Scientist: The starting design is an antibody Fv against a NIPSNAP family protein from Pseudomonas.
Target: MITCHVRYAIDPYQLPAFESYSRQWIGVVTRMGGQHHGYFLPAEGANNIAYCLFSFANLAEYERYRKESELDEECIRLVAEATQQRFILSYERTFLRPVLD
Starting design: VH: EVQLQESGAELMKPGASVKISCKATGYNILNRLMEWIKQRPGHSLEWIGEIAPRRGETYYNEKVKGKVTFTADASSNTAYMQLSSLTSEDSAVYYCARSLRVFDYWGQGTTLTVSS VL: DIELTQSPATLSVTPGDSVSLSCRASQSIRNLLHWYQQKSHESPRLLIKYASDYVSGIPSRFSGSGSGTDFTLSINSVETEDFGVYFCQQSFKEPWTFGGGTKLDIK

Predicted starting complex, target first:
Amino acid sequence: MITCHVRYAIDPYQLPAFESYSRQWIGVVTRMGGQHHGYFLPAEGANNIAYCLFSFANLAEYERYRKESELDEECIRLVAEATQQRFILSYERTFLRPVLD
Amino acid sequence: EVQLQESGAELMKPGASVKISCKATGYNILNRLMEWIKQRPGHSLEWIGEIAPRRGETYYNEKVKGKVTFTADASSNTAYMQLSSLTSEDSAVYYCARSLRVFDYWGQGTTLTVSS
Amino acid sequence: DIELTQSPATLSVTPGDSVSLSCRASQSIRNLLHWYQQKSHESPRLLIKYASDYVSGIPSRFSGSGSGTDFTLSINSVETEDFGVYFCQQSFKEPWTFGGGTKLDIK
Repeated sequence: MITCHVRYAIDPYQLPAFESYSRQWIGVVTRMGGQHHGYFLPAEGANNIAYCLFSFANLAEYERYRKESELDEECIRLVAEATQQRFILSYERTFLRPVLD
Repeated sequence: EVQLQESGAELMKPGASVKISCKATGYNILNRLMEWIKQRPGHSLEWIGEIAPRRGETYYNEKVKGKVTFTADASSNTAYMQLSSLTSEDSAVYYCARSLRVFDYWGQGTTLTVSS
Repeated sequence: DIELTQSPATLSVTPGDSVSLSCRASQSIRNLLHWYQQKSHESPRLLIKYASDYVSGIPSRFSGSGSGTDFTLSINSVETEDFGVYFCQQSFKEPWTFGGGTKLDIK
């Protein structure tokens, strides 16, 4: 199993847009064979940093998810909205081996 | 109105090669994956593999590795499957199907008969 | 590979009967299971996607249920046009696999 950790720098004045985006991506990852562990938005402390975590069986399955997301109409619309509204300023992806027991 | 039109039935000798076409209308093949499925008489459906026409990336079931080759031509909106070194076990109906995880439109099938 | 076991292999019914077709996966595939109908001498047709989602143009008498390893296709009040073979297919893990099929026959 491989876990993708994403750290987002977001526009703190557009949190509702980021939250809607996040809820929809949870569904996308799930129907593309991934296990989503959730998005984590600012609560206390820094007001502009969010995280998400999701897993696939291996990197090959993650690669397939990336390929499918380029073709999927919902993914294309979500990316276009984020690009046009600019509520995501930057992000970093890290691939991790999970220890869950 | 999405449609997939496959090439006509083929009668082939063992050891030959054949190329089956799947012409798409009603959508651009660059916007979906194309799957290939085999059905022998009295058997279930068997996934052969897929092509992502946008980049030409191909994925084959390990059971058919070395037997099949997928290609696509964006200008004619057509996907192709070539079968090589034919044997009687390759006699089947071959379907193309459009996909993103779900096979939502299917070709009419191409019957391949390999006779000795 | 993920094996899908369909039961029964053949189901003989009278038009108007309600029936349930079973598909069991060898491991959890969550809801990534799809149902297809293949009538004699035709290509398969998508009936149900993601275990229970309706497909546009499919009669409402078809419905799907289940998750994990056990899945059911239900046909409420079978019509004569419904006779044929029904396949389940998983899209959880490559290679994509199909069940052996259930033949729905007239009694």
How does it sit?

Colleague: The structures and the effect of every replacement are computed, not measured. Numbering runs sequentially along each chain, with HC for heavy and LC for light.

The Fv lies against a target helix carrying R64, K67, E68 and L71. HC E50 forms salt bridges with R64 and K67, and LC E94 also pairs with R64. From CDR-H3, HC L100 rests on target E68, L71 and D72, while HC R101 pairs with E68 and hydrogen bonds to the backbone of M32. HC R32 and R55 reach target E73 and E70. The light chain also covers a second patch, around target R31, G33 and G34.

Scientist: What does the mutant HC R32P + LC Y50V do?

Colleague: Predicted binding is much weaker. HC R32 in CDR-H1 had a salt bridge to target E73, and LC Y50 in CDR-L2 lay against target R31. Proline removes the charge and constrains the backbone, while valine lacks the ring's broad surface. The mutant has no reliable placement on the target, so I cannot separate the effects.

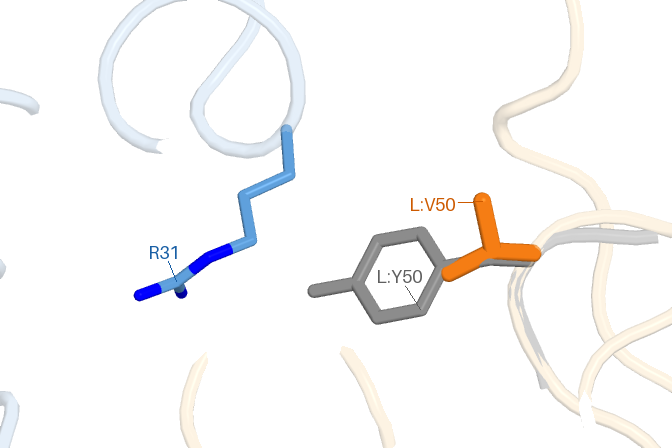
LC Y50V is laid onto the starting pose beside target R31, with the old side chain gray, the new one orange and the target residue blue, as in all close-ups. Throughout, dashed lines are the polar contacts of just the one model drawn; only those that persist from model to model count as bonds in the text.

Scientist: And HC E50D + HC R101D?

Colleague: That pair is expected to reduce affinity sharply, and the docking is again uncertain. Aspartate shortens the CDR-H2 acid that reached target R64 and K67. At HC 101, it puts a negative charge where arginine paired with target E68. Lost reach, repulsion or both could be responsible.

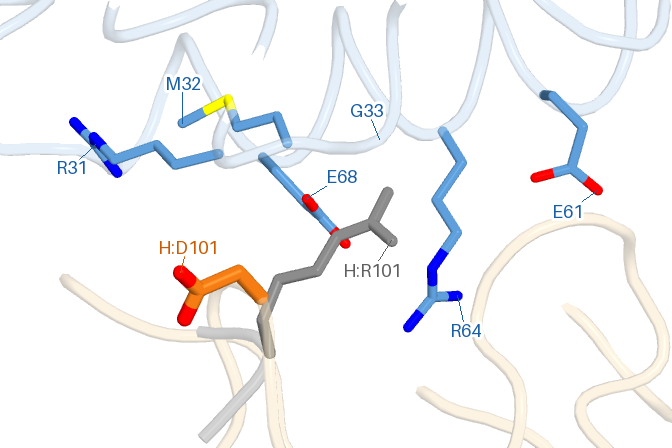
HC R101D is shown with target R31, M32, G33, E61, R64 and E68.

Scientist: What about HC A52L + LC K93Q?

Colleague: This mutant is expected to enhance affinity and becomes the best design so far. HC A52 in CDR-H2 only grazed target K67, whereas leucine settles against both K67 and L71. Lysine's hydrocarbon stem makes a reasonable partner for a nonpolar side chain. HC R55 now also lies against K67, despite their like charges, and HC L33 loses its packing with L71. LC 93 in CDR-L3 makes no consistent contact either way. The leucine is the likelier contributor, but both replacements carry forward.

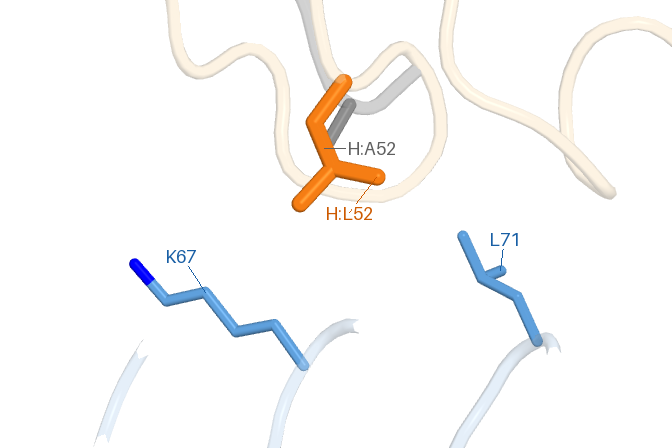
HC A52L is shown with target K67 and L71.

Scientist: What happens if that position then becomes valine, HC L52V?

Colleague: It is expected to hurt, so leucine stays. Valine keeps no steady hold on target K67 or L71. Elsewhere, HC R55 gains a salt bridge to target E63, and HC R101 stops packing against E68. Valine is nonpolar too, which suggests that this position also needs length.

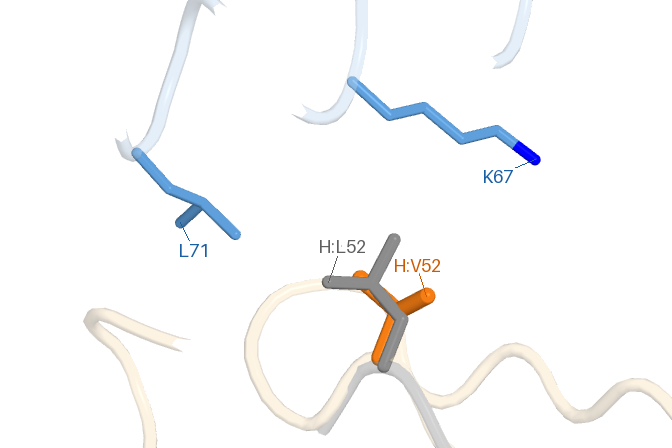
HC L52V is shown with target K67 and L71.

Scientist: How does HC E50Q compare with the best design so far?

Colleague: Its predicted binding is weaker. The salt bridge to target R64 becomes a neutral hydrogen bond, and new packing of LC E94 against R64 does not compensate. Glutamine is nearly the same shape as glutamate, so the charge probably matters, and E50 is kept.

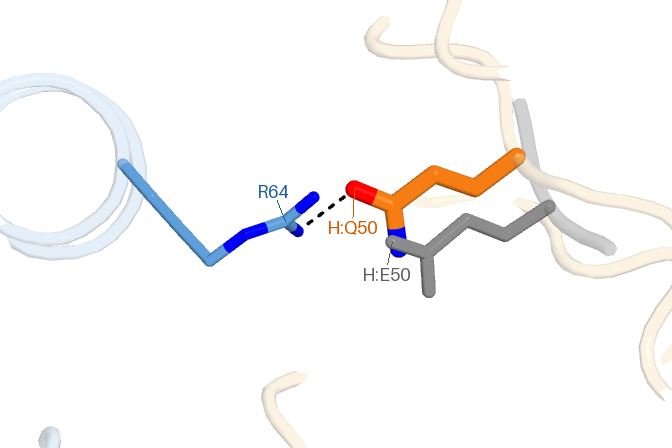
HC E50Q is shown with target R64.

Scientist: What about HC R32H?

Colleague: Histidine there is expected to reduce affinity. Arginine reached out from CDR-H1 to pair with target E73, while the shorter, mostly neutral histidine only brushes target L71. The lost salt bridge is the likely cost, and arginine stays.

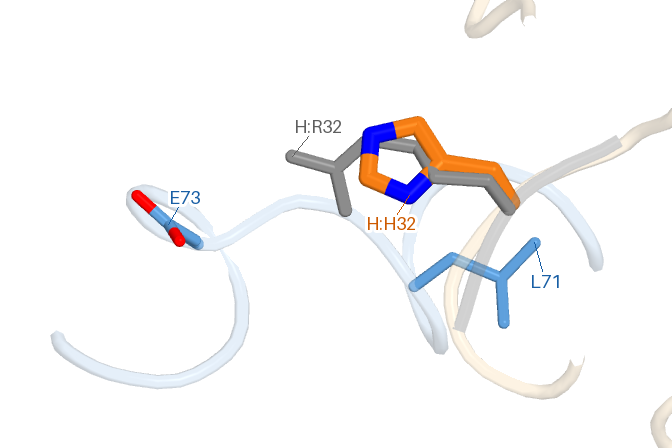
HC R32H is shown with target L71 and E73.

Scientist: And HC E57S, in CDR-H2?

Colleague: Predicted binding weakens, so it is dropped. In the best design so far, HC E57 forms a salt bridge with target K67. Serine is small and uncharged and hardly meets the lysine, which suggests that K67 favors an acidic partner here.

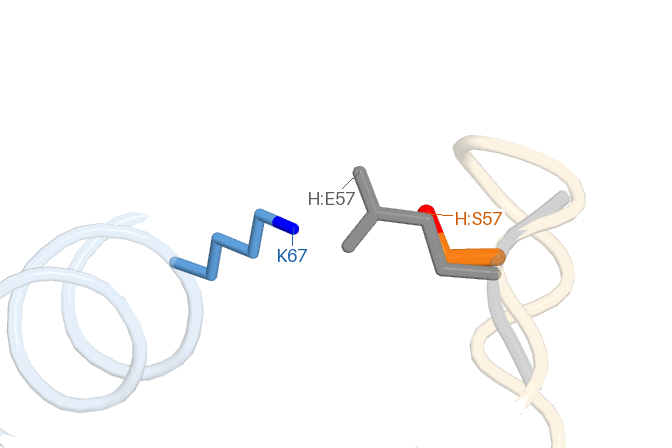
HC E57S is shown with target K67.

Scientist: What does HC L33F do?

Colleague: It is expected to help, making this the best design so far. The CDR-H1 leucine had only glancing contact with target R64 and L71. Phenylalanine packs against R64, E68 and L71, which lie on successive turns of the helix. Its larger, flat ring probably fills space that leucine left open, resting on the hydrocarbon parts of the charged side chains.

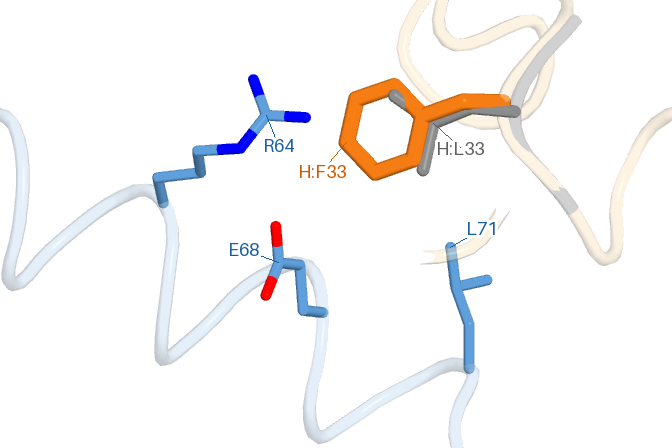
HC L33F is shown with target R64, E68 and L71.

Scientist: How about HC Y59R + HC L100Y?

Colleague: Together they are expected to hurt badly, and neither is kept. HC Y59 in CDR-H2 hydrogen bonded to target K67, and HC L100 fitted against target E68, L71 and D72. Arginine might repel the lysine, and tyrosine might crowd the leucine's space. With no dependable pose for the mutant, both ideas remain guesses.

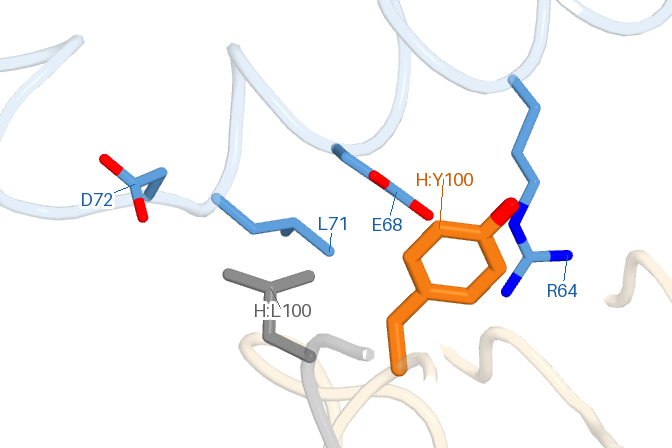
HC L100Y is laid onto the earlier design's pose, with target R64, E68, L71 and D72.

Scientist: And LC Y50W?

Colleague: Predicted binding is essentially unchanged. Tryptophan lies against target R31 just as tyrosine does. Either aromatic face can accommodate an arginine, and the larger ring appears to add nothing, so tyrosine stays.

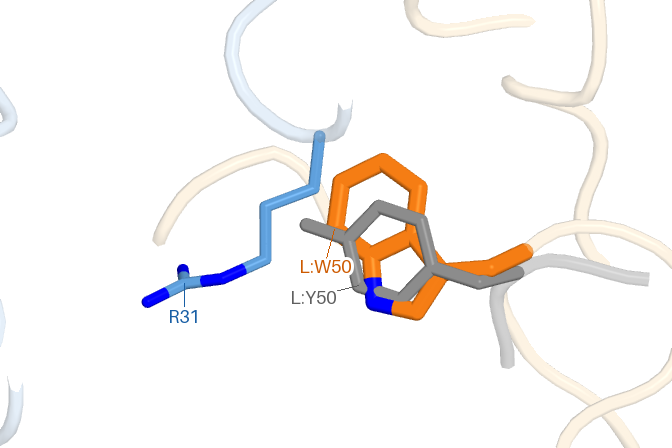
LC Y50W is shown with target R31.

Scientist: What about reversing a charge with LC E94R?

Colleague: That is expected to enhance affinity, and it becomes the best design so far. The CDR-L3 glutamate paired with target R64. Arginine instead forms a salt bridge with target E61 and hydrogen bonds to the backbone of A60, while its own backbone bonds to E61. It also packs against R64 despite the shared charge.

Meanwhile, HC E35 gains a salt bridge to R64, the backbone of HC L100 bonds to R64, and HC E57 packs against target K67. HC F33 loses its packing with target L71, and HC Y59 its bond to K67. My inference is that the heavy chain's acids can satisfy R64, leaving LC 94 free to engage E61.

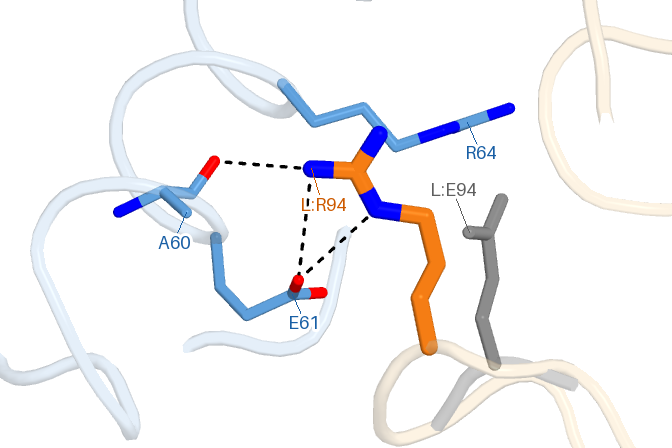
LC E94R is shown with target A60, E61 and R64.

Scientist: What happens with HC L100Q + HC R101H in CDR-H3?

Colleague: Predicted binding is far weaker, so both are discarded. Glutamine hydrogen bonds to target D72 and the backbone of E68, but gives up leucine's packing on E68 and L71 and the backbone bond to R64. Histidine keeps the bond to the backbone of target M32 and adds a backbone bond to E68, but loses the salt bridge. LC L32 also leaves target R31. The new polar contacts seem a poor exchange for nonpolar packing and a charge pair, though I cannot divide the loss between the replacements.

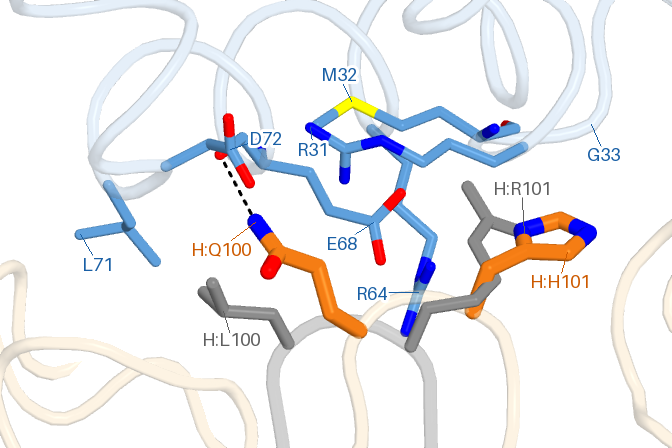
HC L100Q + HC R101H is shown with target R31, M32, G33, R64, E68, L71 and D72.

Scientist: And HC E50D + LC L32H?

Colleague: A large drop in affinity is expected, and the best design so far stands. Aspartate still pairs with target R64, although the backbone bond from HC L100 to R64 disappears. In CDR-L1, histidine trades leucine's packing on target R31 for hydrogen bonds to the backbone of T30, R31 and G33, while LC R30 loses its bonds to G33 and G34. Histidine may be displacing its neighbor. HC E50D appears in both this and an earlier poor mutant, but never alone, so its share is unknown.

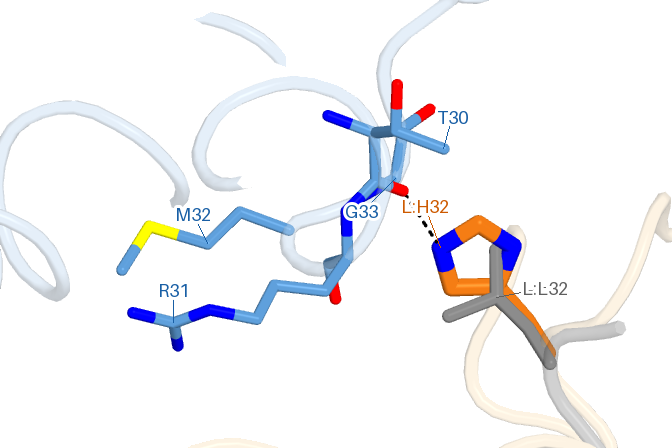
LC L32H is shown with target T30, R31, M32 and G33.

Scientist: What about HC E57D?

Colleague: It is expected to leave affinity about the same, and glutamate is retained. Aspartate loses the packing against target K67 but preserves the salt bridge. Taken with the serine mutant, this suggests that charge matters more than length at HC 57.

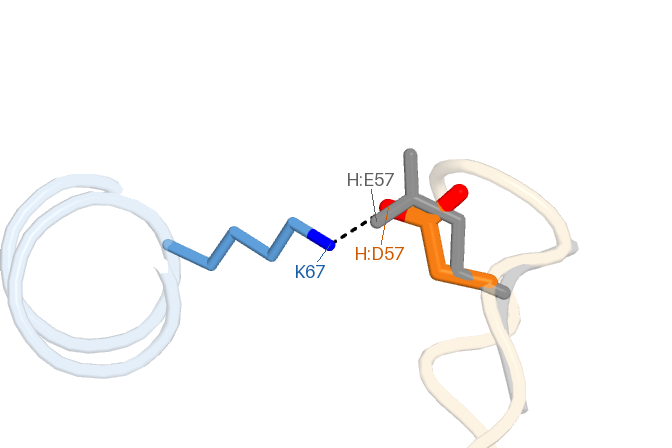
HC E57D is shown with target K67.

Scientist: How does HC R55D + HC F103I fare?

Colleague: Predicted binding is stronger, and both replacements enter the best design so far. HC R55 in CDR-H2 paired with target E70 but lay against the positive K67. Aspartate gives up E70 and forms a salt bridge with K67, plausibly turning an awkward neighbor into a partner. LC L32 loses its packing on target R31. HC 103 in CDR-H3 has no consistent target contact before or after, yet it could influence the loop's shape, so the gain belongs to the pair.

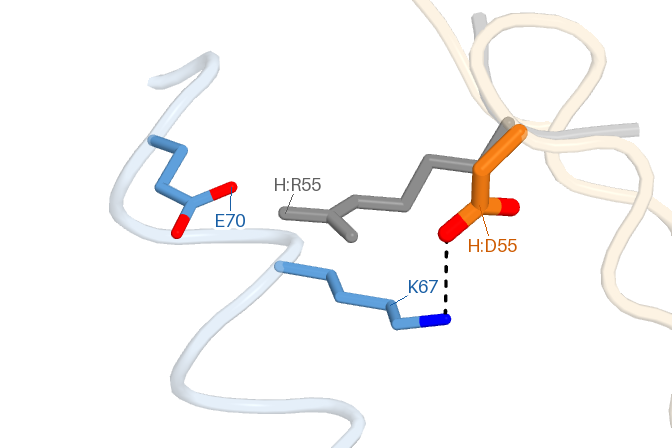
HC R55D is shown with target K67 and E70.

Scientist: And HC R101F + LC F92W?

Colleague: The combination is expected to hurt and is not kept. Phenylalanine at HC 101 packs against target M32, G33 and E68 and bonds to E68 through its backbone, but loses the E68 salt bridge and the hydrogen bond to M32. The backbone bond from HC L100 to target R64 goes too. In CDR-L3, LC F92 only skimmed target G33 and E61, whereas tryptophan packs against M1, F56 and A57. The added packing may not repay the lost polar contacts, though either replacement could be at fault.

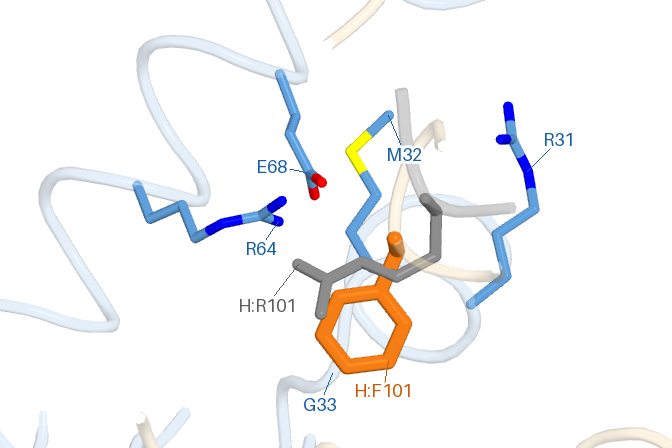
HC R101F is shown with target R31, M32, G33, R64 and E68.

Scientist: What does HC R54N do?

Colleague: It makes no clear difference to predicted binding, so arginine stays. The CDR-H2 arginine rests on target L71, which asparagine scarcely reaches. That contact appears to contribute little.

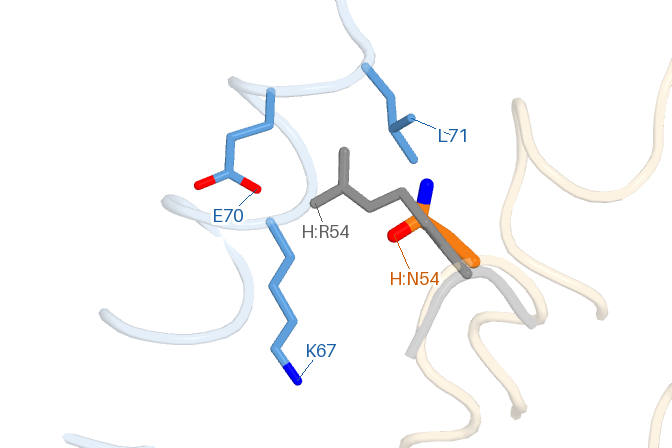
HC R54N is shown with target K67, E70 and L71.

Scientist: Which design is best overall?

Colleague: The one carrying HC L33F + HC A52L + HC R55D + HC F103I + LC K93Q + LC E94R. Its predicted binding is much stronger than the starting design's, and its modelled interface is confident. In that complex, LC Q93 also packs against target A57 and E61.
Final design: VH: EVQLQESGAELMKPGASVKISCKATGYNILNRFMEWIKQRPGHSLEWIGEILPRDGETYYNEKVKGKVTFTADASSNTAYMQLSSLTSEDSAVYYCARSLRVIDYWGQGTTLTVSS VL: DIELTQSPATLSVTPGDSVSLSCRASQSIRNLLHWYQQKSHESPRLLIKYASDYVSGIPSRFSGSGSGTDFTLSINSVETEDFGVYFCQQSFQRPWTFGGGTKLDIK

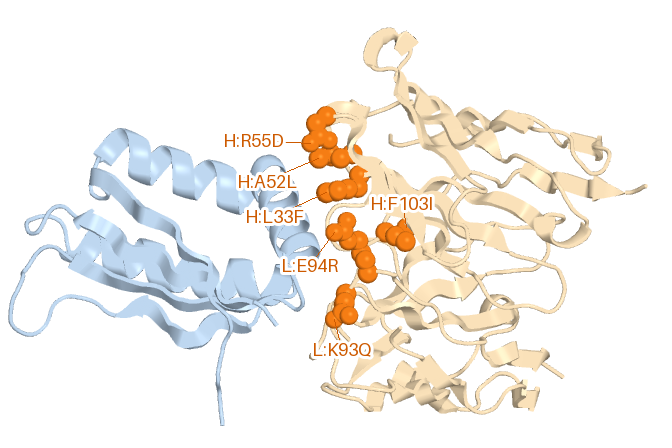
The whole final complex is shown with the target pale blue, the binder pale orange and the side chains that differ from the start as orange spheres.

Scientist: So what does this target want from a binder?

Colleague: The predictions favor acids around the helix's basic residues: HC E35 and E50 for target R64, and HC D55 and E57 for target K67. They favor arginines facing the acidic ones, LC R94 at target E61 and HC R101 at E68. Arginine also does better than histidine at HC 32, although its salt bridge to target E73 is not evident in the final complex.

Among these charges, the predictions favor nonpolar side chains big enough to reach the helix: phenylalanine at HC 33 and leucine at HC 52 and 100. At the second patch, tyrosine or tryptophan at LC 50 covers target R31, while LC R30 bonds to the backbone of G34.

They argue against neutralizing HC 50 or 57 and against shortening HC 52. Every mutant that alters HC L100 or R101 also has weaker predicted binding, always alongside another replacement, so the cautious choice is to preserve both.